# Substitutions in a minibinder against a Chlamydiota BFN domain-containing protein

The target is a BFN domain-containing protein from Chlamydiota.

Target sequence: MQSELIQLNFDKIMQTRSYTVVILGTAEKRFAVYTDPQIGKTLQMFLTEAERLRPLTHDLIDKIFNGLDISVKQVVINDVQDTIYFARLFLEQNIGEMKHILEIDARPSDCLTLALMNNAPVYCTKEVLEKTIAVEE

Starting binder sequence: ESLEELLELANKLESSPEFKKLIKKDKKYGTAREEFRKENGDTRVVIDVKFFEKGGKLYFFIDIYEEQ

This is the structural model for those sequences.
Amino acid sequence: MQSELIQLNFDKIMQTRSYTVVILGTAEKRFAVYTDPQIGKTLQMFLTEAERLRPLTHDLIDKIFNGLDISVKQVVINDVQDTIYFARLFLEQNIGEMKHILEIDARPSDCLTLALMNNAPVYCTKEVLEKTIAVEE
Amino acid sequence: ESLEELLELANKLESSPEFKKLIKKDKKYGTAREEFRKENGDTRVVIDVKFFEKGGKLYFFIDIYEEQ
Repeated sequence: MQSELIQLNFDKIMQTRSYTVVILGTAEKRFAVYTDPQIGKTLQMFLTEAERLRPLTHDLIDKIFNGLDISVKQVVINDVQDTIYFARLFLEQNIGEMKHILEIDARPSDCLTLALMNNAPVYCTKEVLEKTIAVEE
Repeated sequence: ESLEELLELANKLESSPEFKKLIKKDKKYGTAREEFRKENGDTRVVIDVKFFEKGGKLYFFIDIYEEQ
């Protein structure tokens, strides 16, 4: 029964015409999460103060969170099957004096984007890190 | 071009003395660009390395595209 979480760093985000790759990992091991090209543009827009004519989907989500007093607490990449990664988004909602924790299954790309927007930590399980294929030499 | 080849090029740019000097100037945003001519001669591969500071963390974006 292994529930150890390993904090990941965004090592780099690579963007081509065909895909976006988010390189995540620790000092010892890095792995690639492939996403569609639009995610790279979205991540760059959030990291810069680029003017946007209309709010993006993640802007809308963030506004809904703020309206309901929901904060992004963390992201956990908790599984990998045939090179497909699975992630959980952990949210905290304050209702009156009570705090409620929500754990939501969502695409790694959306979870990572929300984590970046909200400066939330990203983790993976030890099992996932062991299953990844290292991408660095 | 494979992911490994692109990562190797990106790591070289990140490790370059010029890029490291740019980061050490305590800027919240910066960029470096390199161009490589393909063996066929007419197309250039451009690698743009950008960095952004947010929440006290440094993030690196590498844009890779072809240009005539």

All structures and binding outcomes are computed from models of the complex, not measured.

## The first helix and neighboring strands

The first candidate is Leu3→Phe/Asn11→Leu/Tyr59→His. In the binder's first helix, Leu3 rests on target Val21 and Tyr34, and Asn11 hydrogen-bonds to target Lys12. In its third strand, Tyr59 lies against target Phe10, Leu47 and Leu116. Predicted affinity is severely compromised, so the starting design remains the template, the best design so far. No reliable pose emerges. Crowding at position 3, a lost hydrogen bond at 11 or a more polar ring at 59 could each contribute.

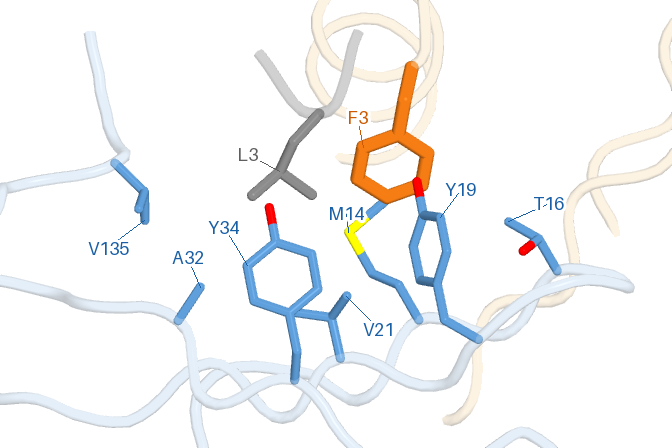
Leu3→Phe overlaid on the template's pose near target Val21 and Tyr34, with the old side chain gray, the new one orange and target residues blue. Dashes in these pictures mark polar contacts in a single prediction; the text counts only contacts that most of the models share.

Leu7→Val/Glu66→Pro changes a binder helix residue touching target Lys12, Met14, Ile23 and Val135, and a third-strand residue without lasting contacts. The binder ends up binding worse in the prediction, and the template stays. Its placement is uncertain, so contacts cannot explain the loss, although proline can disturb a strand by removing a backbone hydrogen-bond donor.

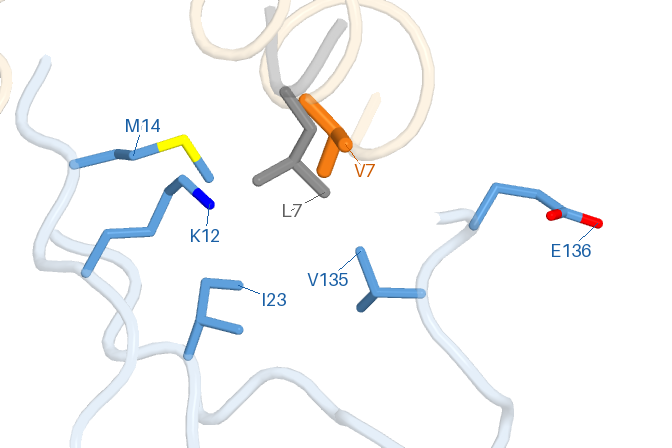
Leu7→Val beside target Lys12, Met14, Ile23 and Val135.

Leu7→Val/Lys54→Phe pairs the same helix change with one in the second strand, where binder Lys54 touches target Leu47 and hydrogen-bonds to target Asn119 and the Met117 backbone. The pair is expected to leave the complex about as strong as before and is not adopted. Val7 keeps target Met14 and Val135, while Phe54 meets target Leu47, Glu49 and Leu116. New nonpolar packing may offset the lost contacts.

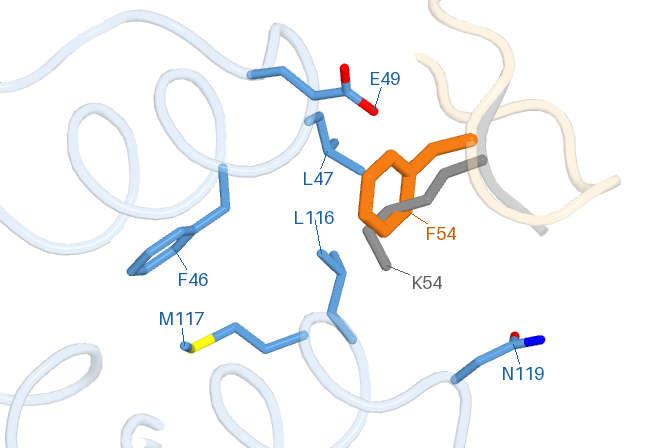
Lys54→Phe among target Leu47, Glu49, Leu116, Met117 and Asn119.

## Aromatic and polar contacts

Phe52→Val/Glu66→Lys removes a second-strand ring lying on target Gln44, Leu47 and Thr48, and reverses a charge that has no steady partner. Against the template, it likely loses on predicted binding and is dropped. With no dependable pose, one inference is that valine is too short to cover this target helix, though the charge reversal may also matter.

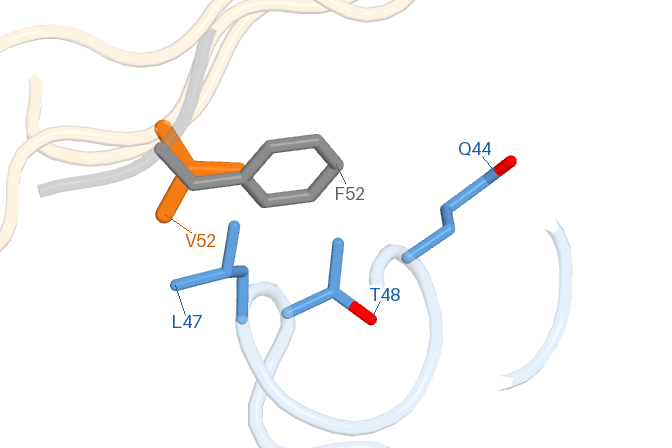
Phe52→Val facing target Gln44, Leu47 and Thr48.

In Glu14→Arg/Phe61→Ala, the original helix glutamate forms a salt bridge with target Lys12, and the third-strand phenylalanine sits against target Ile13, Gly40 and Gln44. This variant is predicted to show much weaker binding than the template and is discarded. It has no settled pose. Arginine would face a like charge, and alanine would vacate the space beside the target glycine, so either could be costly.

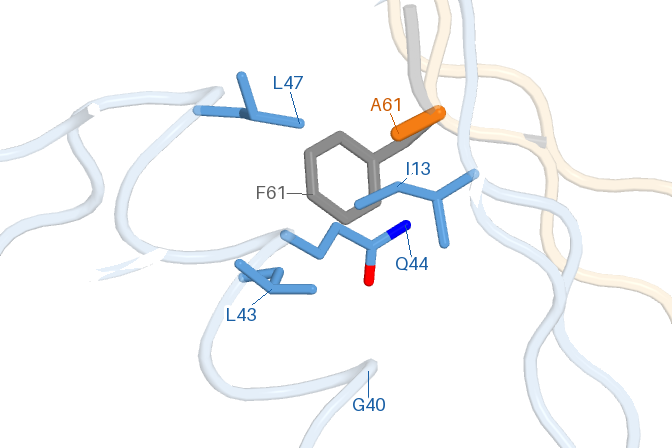
Phe61→Ala near target Ile13, Gly40 and Gln44.

Glu14→Ile/Phe60→Tyr alters the same salt-bridging residue and binder Phe60, which leans on target Lys12 and pairs its backbone with target Ile13. Predicted affinity is compromised, and neither substitution is kept. The model cannot place this binder reliably. Both replacements of Glu14 remove the negative charge beside the target lysine, a plausible shared cause, but the added hydroxyl is not tested separately.

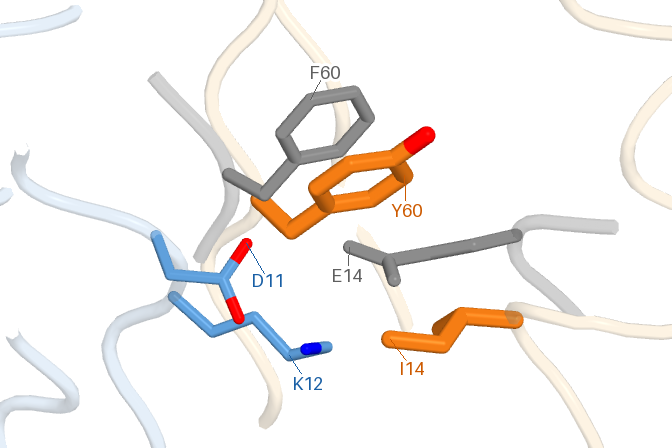
Phe60→Tyr and Glu14→Ile near target Asp11 and Lys12.

Leu3→Val/Asp63→Asn shortens the side chain on target Val21 and Tyr34, and neutralizes a third-strand residue hydrogen-bonded to target Gln15. The binder ends up with poorer modeled binding, leaving the template in place. Its pose is unresolved. Leucine may fit this patch better than either valine or phenylalanine, although each alternative comes with other changes.

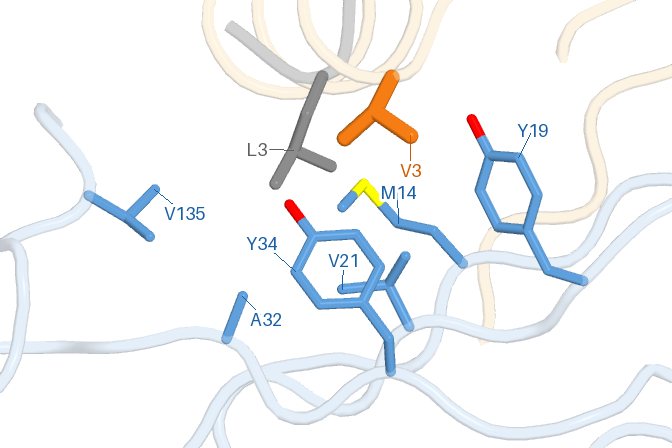
Leu3→Val near target Met14, Val21 and Tyr34.

Asn11→Val/Gly55→Ala replaces the binder's hydrogen-bond partner for target Lys12 and a loop glycine that grazes target Asn119. The pair is expected to weaken the complex and is set aside. No trustworthy pose is available. Valine cannot accept the lysine's hydrogen bond, and alanine may restrict a turn that benefits from glycine's flexibility.

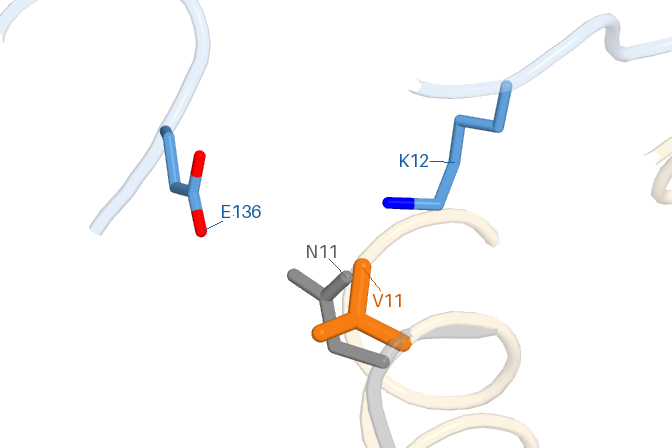
Asn11→Val overlaid on the template's pose near target Lys12 and Glu136.

## The strand pairing and its flanks

Lys54→Phe/Ile62→Val again exchanges the lysine that reaches target Leu47, Met117 and Asn119. It also trims binder Ile62, which touches target Lys12 and Met14 and pairs its backbone with target Ile13 and Gln15. Against the template, it likely wins on predicted binding and becomes the new template. Phe54 lies on target Leu47, Glu49 and Leu116, while Val62 loses the lysine contact but keeps the rest. The ring may suit this largely nonpolar patch, and valine favors strands. Since Phe54 gave only a tie alongside Val7, the accompanying substitution appears to matter.

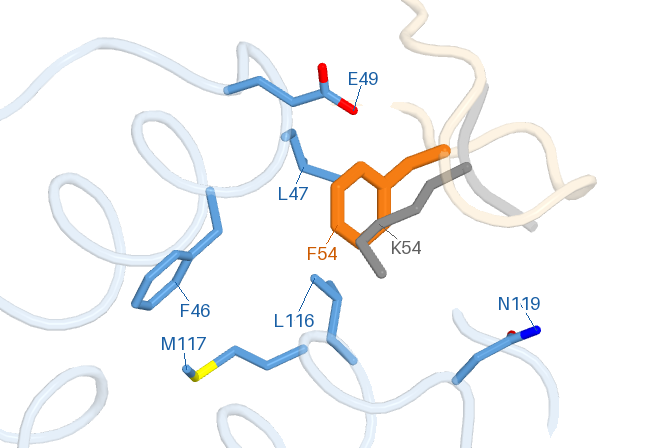
Lys54→Phe near target Phe46, Leu47, Glu49 and Leu116.

Phe52→Ala/Glu66→Ala removes the ring now resting on target Leu47 and Thr48, and a glutamate that brushes target Arg17. The variant is expected to bind far more weakly than the template and is not retained. No reliable pose forms. Together with the valine candidate, this suggests that binder position 52 needs bulk, although both also alter position 66.

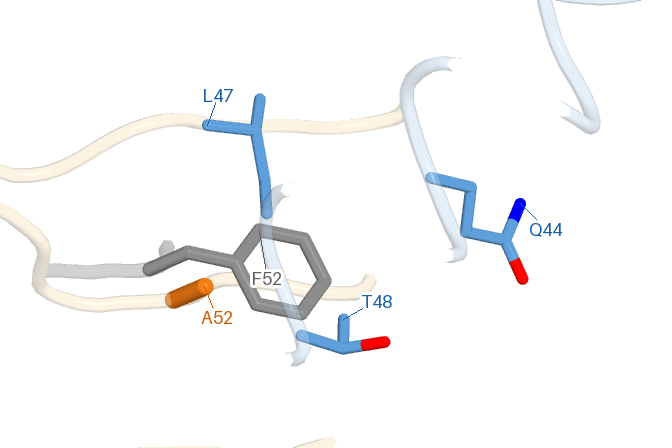
Phe52→Ala opposite target Gln44, Leu47 and Thr48.

Asn11→Met/Lys50→His changes the asparagine bonded to target Lys12 and a second-strand lysine in marginal contact with target Gln44. Predicted affinity is sharply compromised, so the template stands. The binder's placement is doubtful. Leucine, valine and methionine at binder position 11 have now all accompanied losses, suggesting that this charged surface prefers a polar partner.

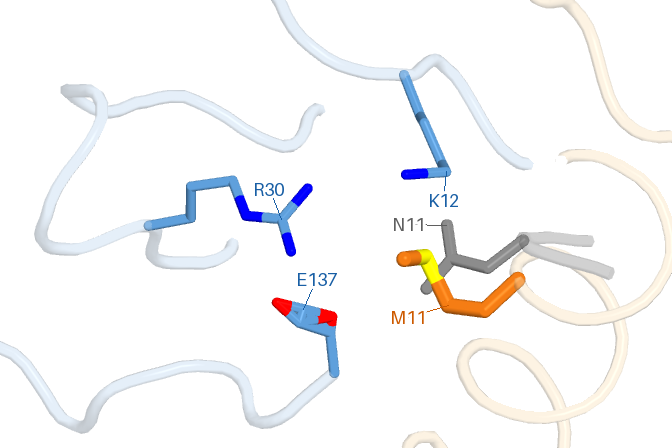
Asn11→Met near target Lys12, Arg30 and Glu137.

Leu7→Trp/Ile64→Leu enlarges the helix residue lying against target Lys12, Met14, Ile23 and Val135. It also reshapes binder Ile64, which touches target Thr16 and pairs its backbone with target Gln15. The binder ends up binding far worse in the model, and both changes are dropped. No pose is convincing. Tryptophan may be too large for its site, and leucine favors strands less than isoleucine does.

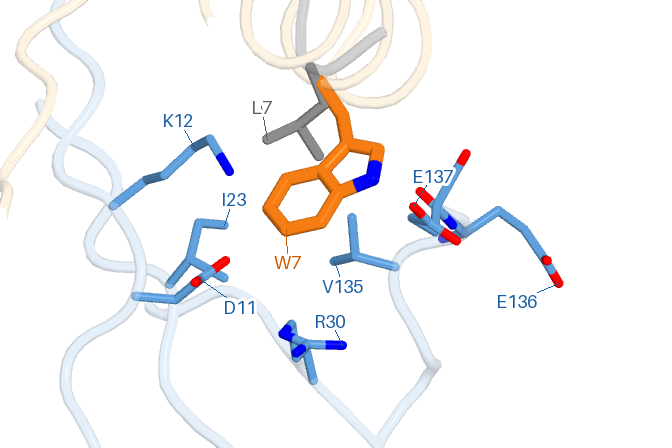
Leu7→Trp among target Lys12, Ile23, Arg30 and Val135.

## The interface rim

Glu4→Arg/Phe52→Tyr reverses a helix charge with no persistent contact and adds a hydroxyl to the ring on target Leu47 and Thr48. The pair is expected to strengthen the complex and enters the template. Tyr52 retains the packing and hydrogen-bonds to target Gln44, Arg4 just reaches target Val135, and binder Phe54 gains contact with target Phe46. The new hydrogen bond is a plausible contributor, though arginine may also suit the target's acidic end.

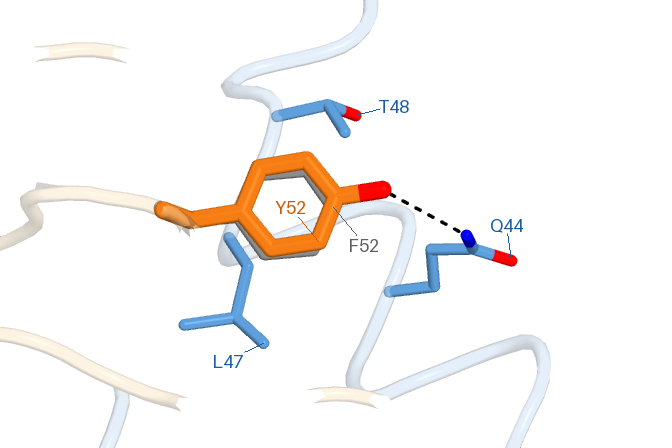
Phe52→Tyr beside target Gln44, Leu47 and Thr48.

Leu7→Val/Asn11→Asp/Asp63→Glu changes the leucine now touching target Lys12 and Val135, the asparagine bonded to target Lys12, and the aspartate bonded to target Gln15. Against the template, it likely wins on computed binding, and all three are carried forward. Binder Asp11 forms salt bridges with target Lys12 and Arg30, which may outweigh its closeness to the target's own Asp11. Val7 meets target Met14 and Val135, while Glu63 only skims target Gln15 and Gln44. Elsewhere, binder Arg4, Tyr52 and Val62 gain packing on target Glu136, Gln44 and Lys12, respectively, and binder Leu3 loses a contact with target Met14. No single substitution can be credited.

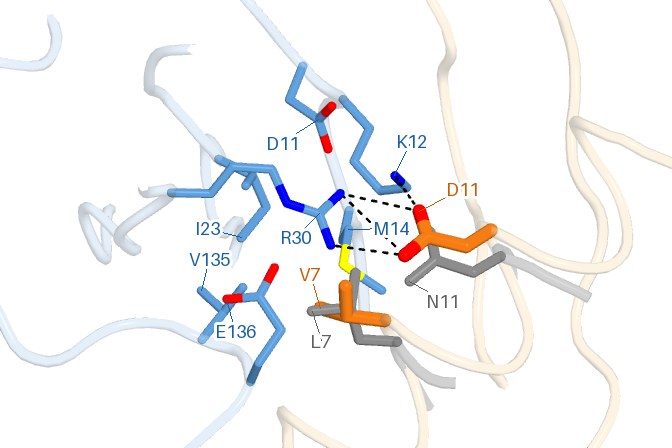
Leu7→Val and Asn11→Asp near target Asp11, Lys12, Met14, Arg30 and Val135.

Lys50→His/Tyr65→Glu replaces the lysine grazing target Gln44 and a third-strand tyrosine with no stable target contact. The variant is predicted to show stronger binding than the template and succeeds it. His50 remains marginal and Glu65 finds no steady partner, so the contacts do not explain the gain. The presence of His50 here does point toward Met11 as the likelier cause of the earlier loss.

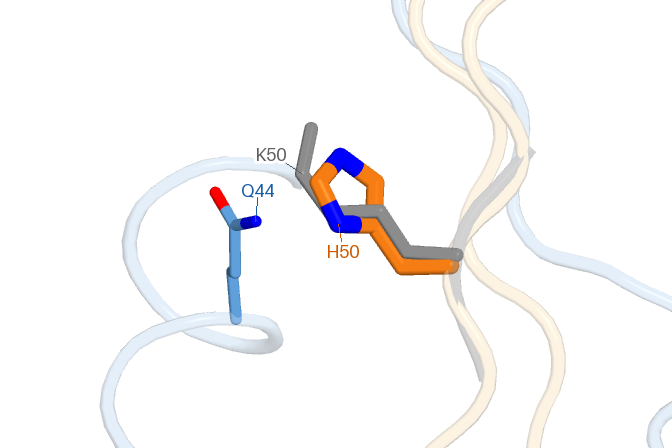
Lys50→His near target Gln44.

Lys27→Pro/Ile64→Phe/Glu66→Pro alters a loop lysine and a strand glutamate, neither in sustained contact with the target, along with the isoleucine that touches target Met14 and Thr16 and pairs with Gln15. Predicted affinity is essentially unaltered, and the template is kept. Phe64 preserves the packing without the backbone bond, and binder Leu3 regains target Met14, so the changes may balance. Neither proline engages the target. Pro66 and Val7 have each now appeared without a net penalty, leaving their earlier joint loss unexplained.

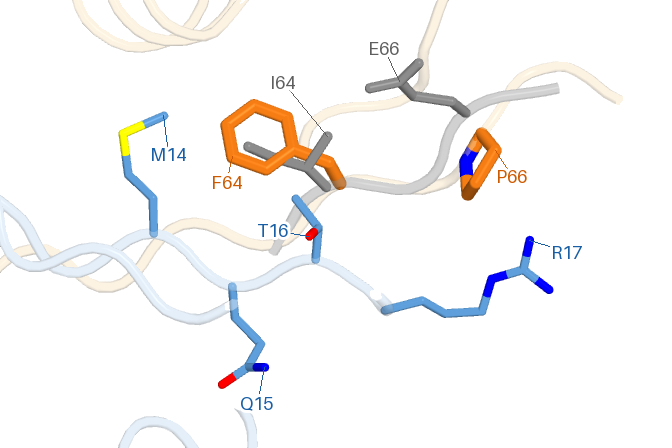
Ile64→Phe and Glu66→Pro beside target Met14, Gln15, Thr16 and Arg17.

Asp11→Asn/Tyr52→Phe restores two starting residues, replacing the aspartate bridged to target Lys12 and Arg30 and the tyrosine that bonds to target Gln44 and rests on Leu47 and Thr48. The binder ends up with weaker predicted binding, so the reversions are not kept. Asn11 hydrogen-bonds to target Lys12 and Glu136, and Phe52 retains only target Leu47 and Thr48. Binder Arg4 trades packing on target Glu136 for a hydrogen bond to the target Ala134 backbone, while binder Val7 picks up that glutamate. The salt bridges, the hydroxyl or both probably contribute to the template's advantage.

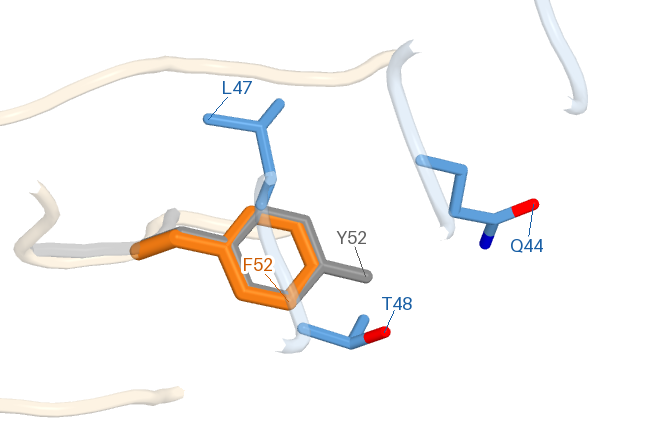
Tyr52→Phe against target Gln44, Leu47 and Thr48.

## What the predictions favor

The best design carries Glu4→Arg/Leu7→Val/Asn11→Asp/Lys50→His/Phe52→Tyr/Lys54→Phe/Ile62→Val/Asp63→Glu/Tyr65→Glu. It is predicted to bind far better than the starting design, with a confidently modeled interface.

Final binder sequence: ESLRELVELADKLESSPEFKKLIKKDKKYGTAREEFRKENGDTRVVIDVHFYEFGGKLYFFVEIEEEQ

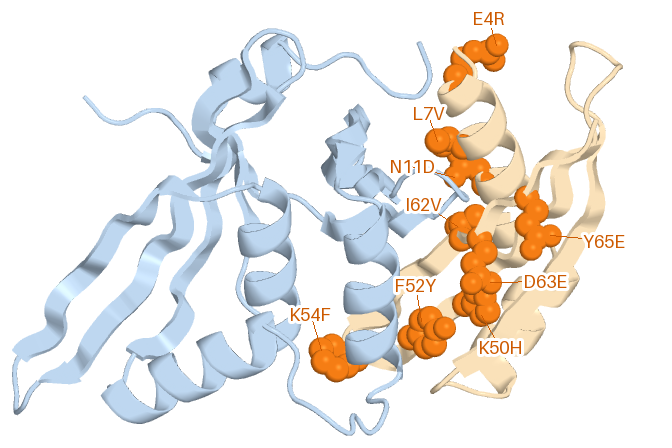
The whole final complex, with the target pale blue, the binder pale orange and side chains that differ from the start as orange spheres.

The predictions favor a binder strand whose positions 60, 62 and 64 pair with the backbone of target Ile13 and Gln15, presenting phenylalanine, valine and isoleucine. Aromatic side chains at binder positions 52, 54, 59 and 61 cover the surface formed by target Phe10, Ile13, Gln44, Leu47 and Leu116, with tyrosine at 52 adding a hydrogen bond.

On the binder helix, the models favor moderate aliphatic residues, leucine at 3 and valine or leucine at 7, against target Val21, Tyr34, Met14 and Val135. Acidic residues at binder positions 11 and 14 complement target Lys12, with 11 also reaching target Arg30.

Although each was tested alongside other changes, the binder substitutions to avoid appear to be small residues at 52 or 61, nonpolar ones at 11, loss of the acid at 14, and bulky rings at 3 or 7.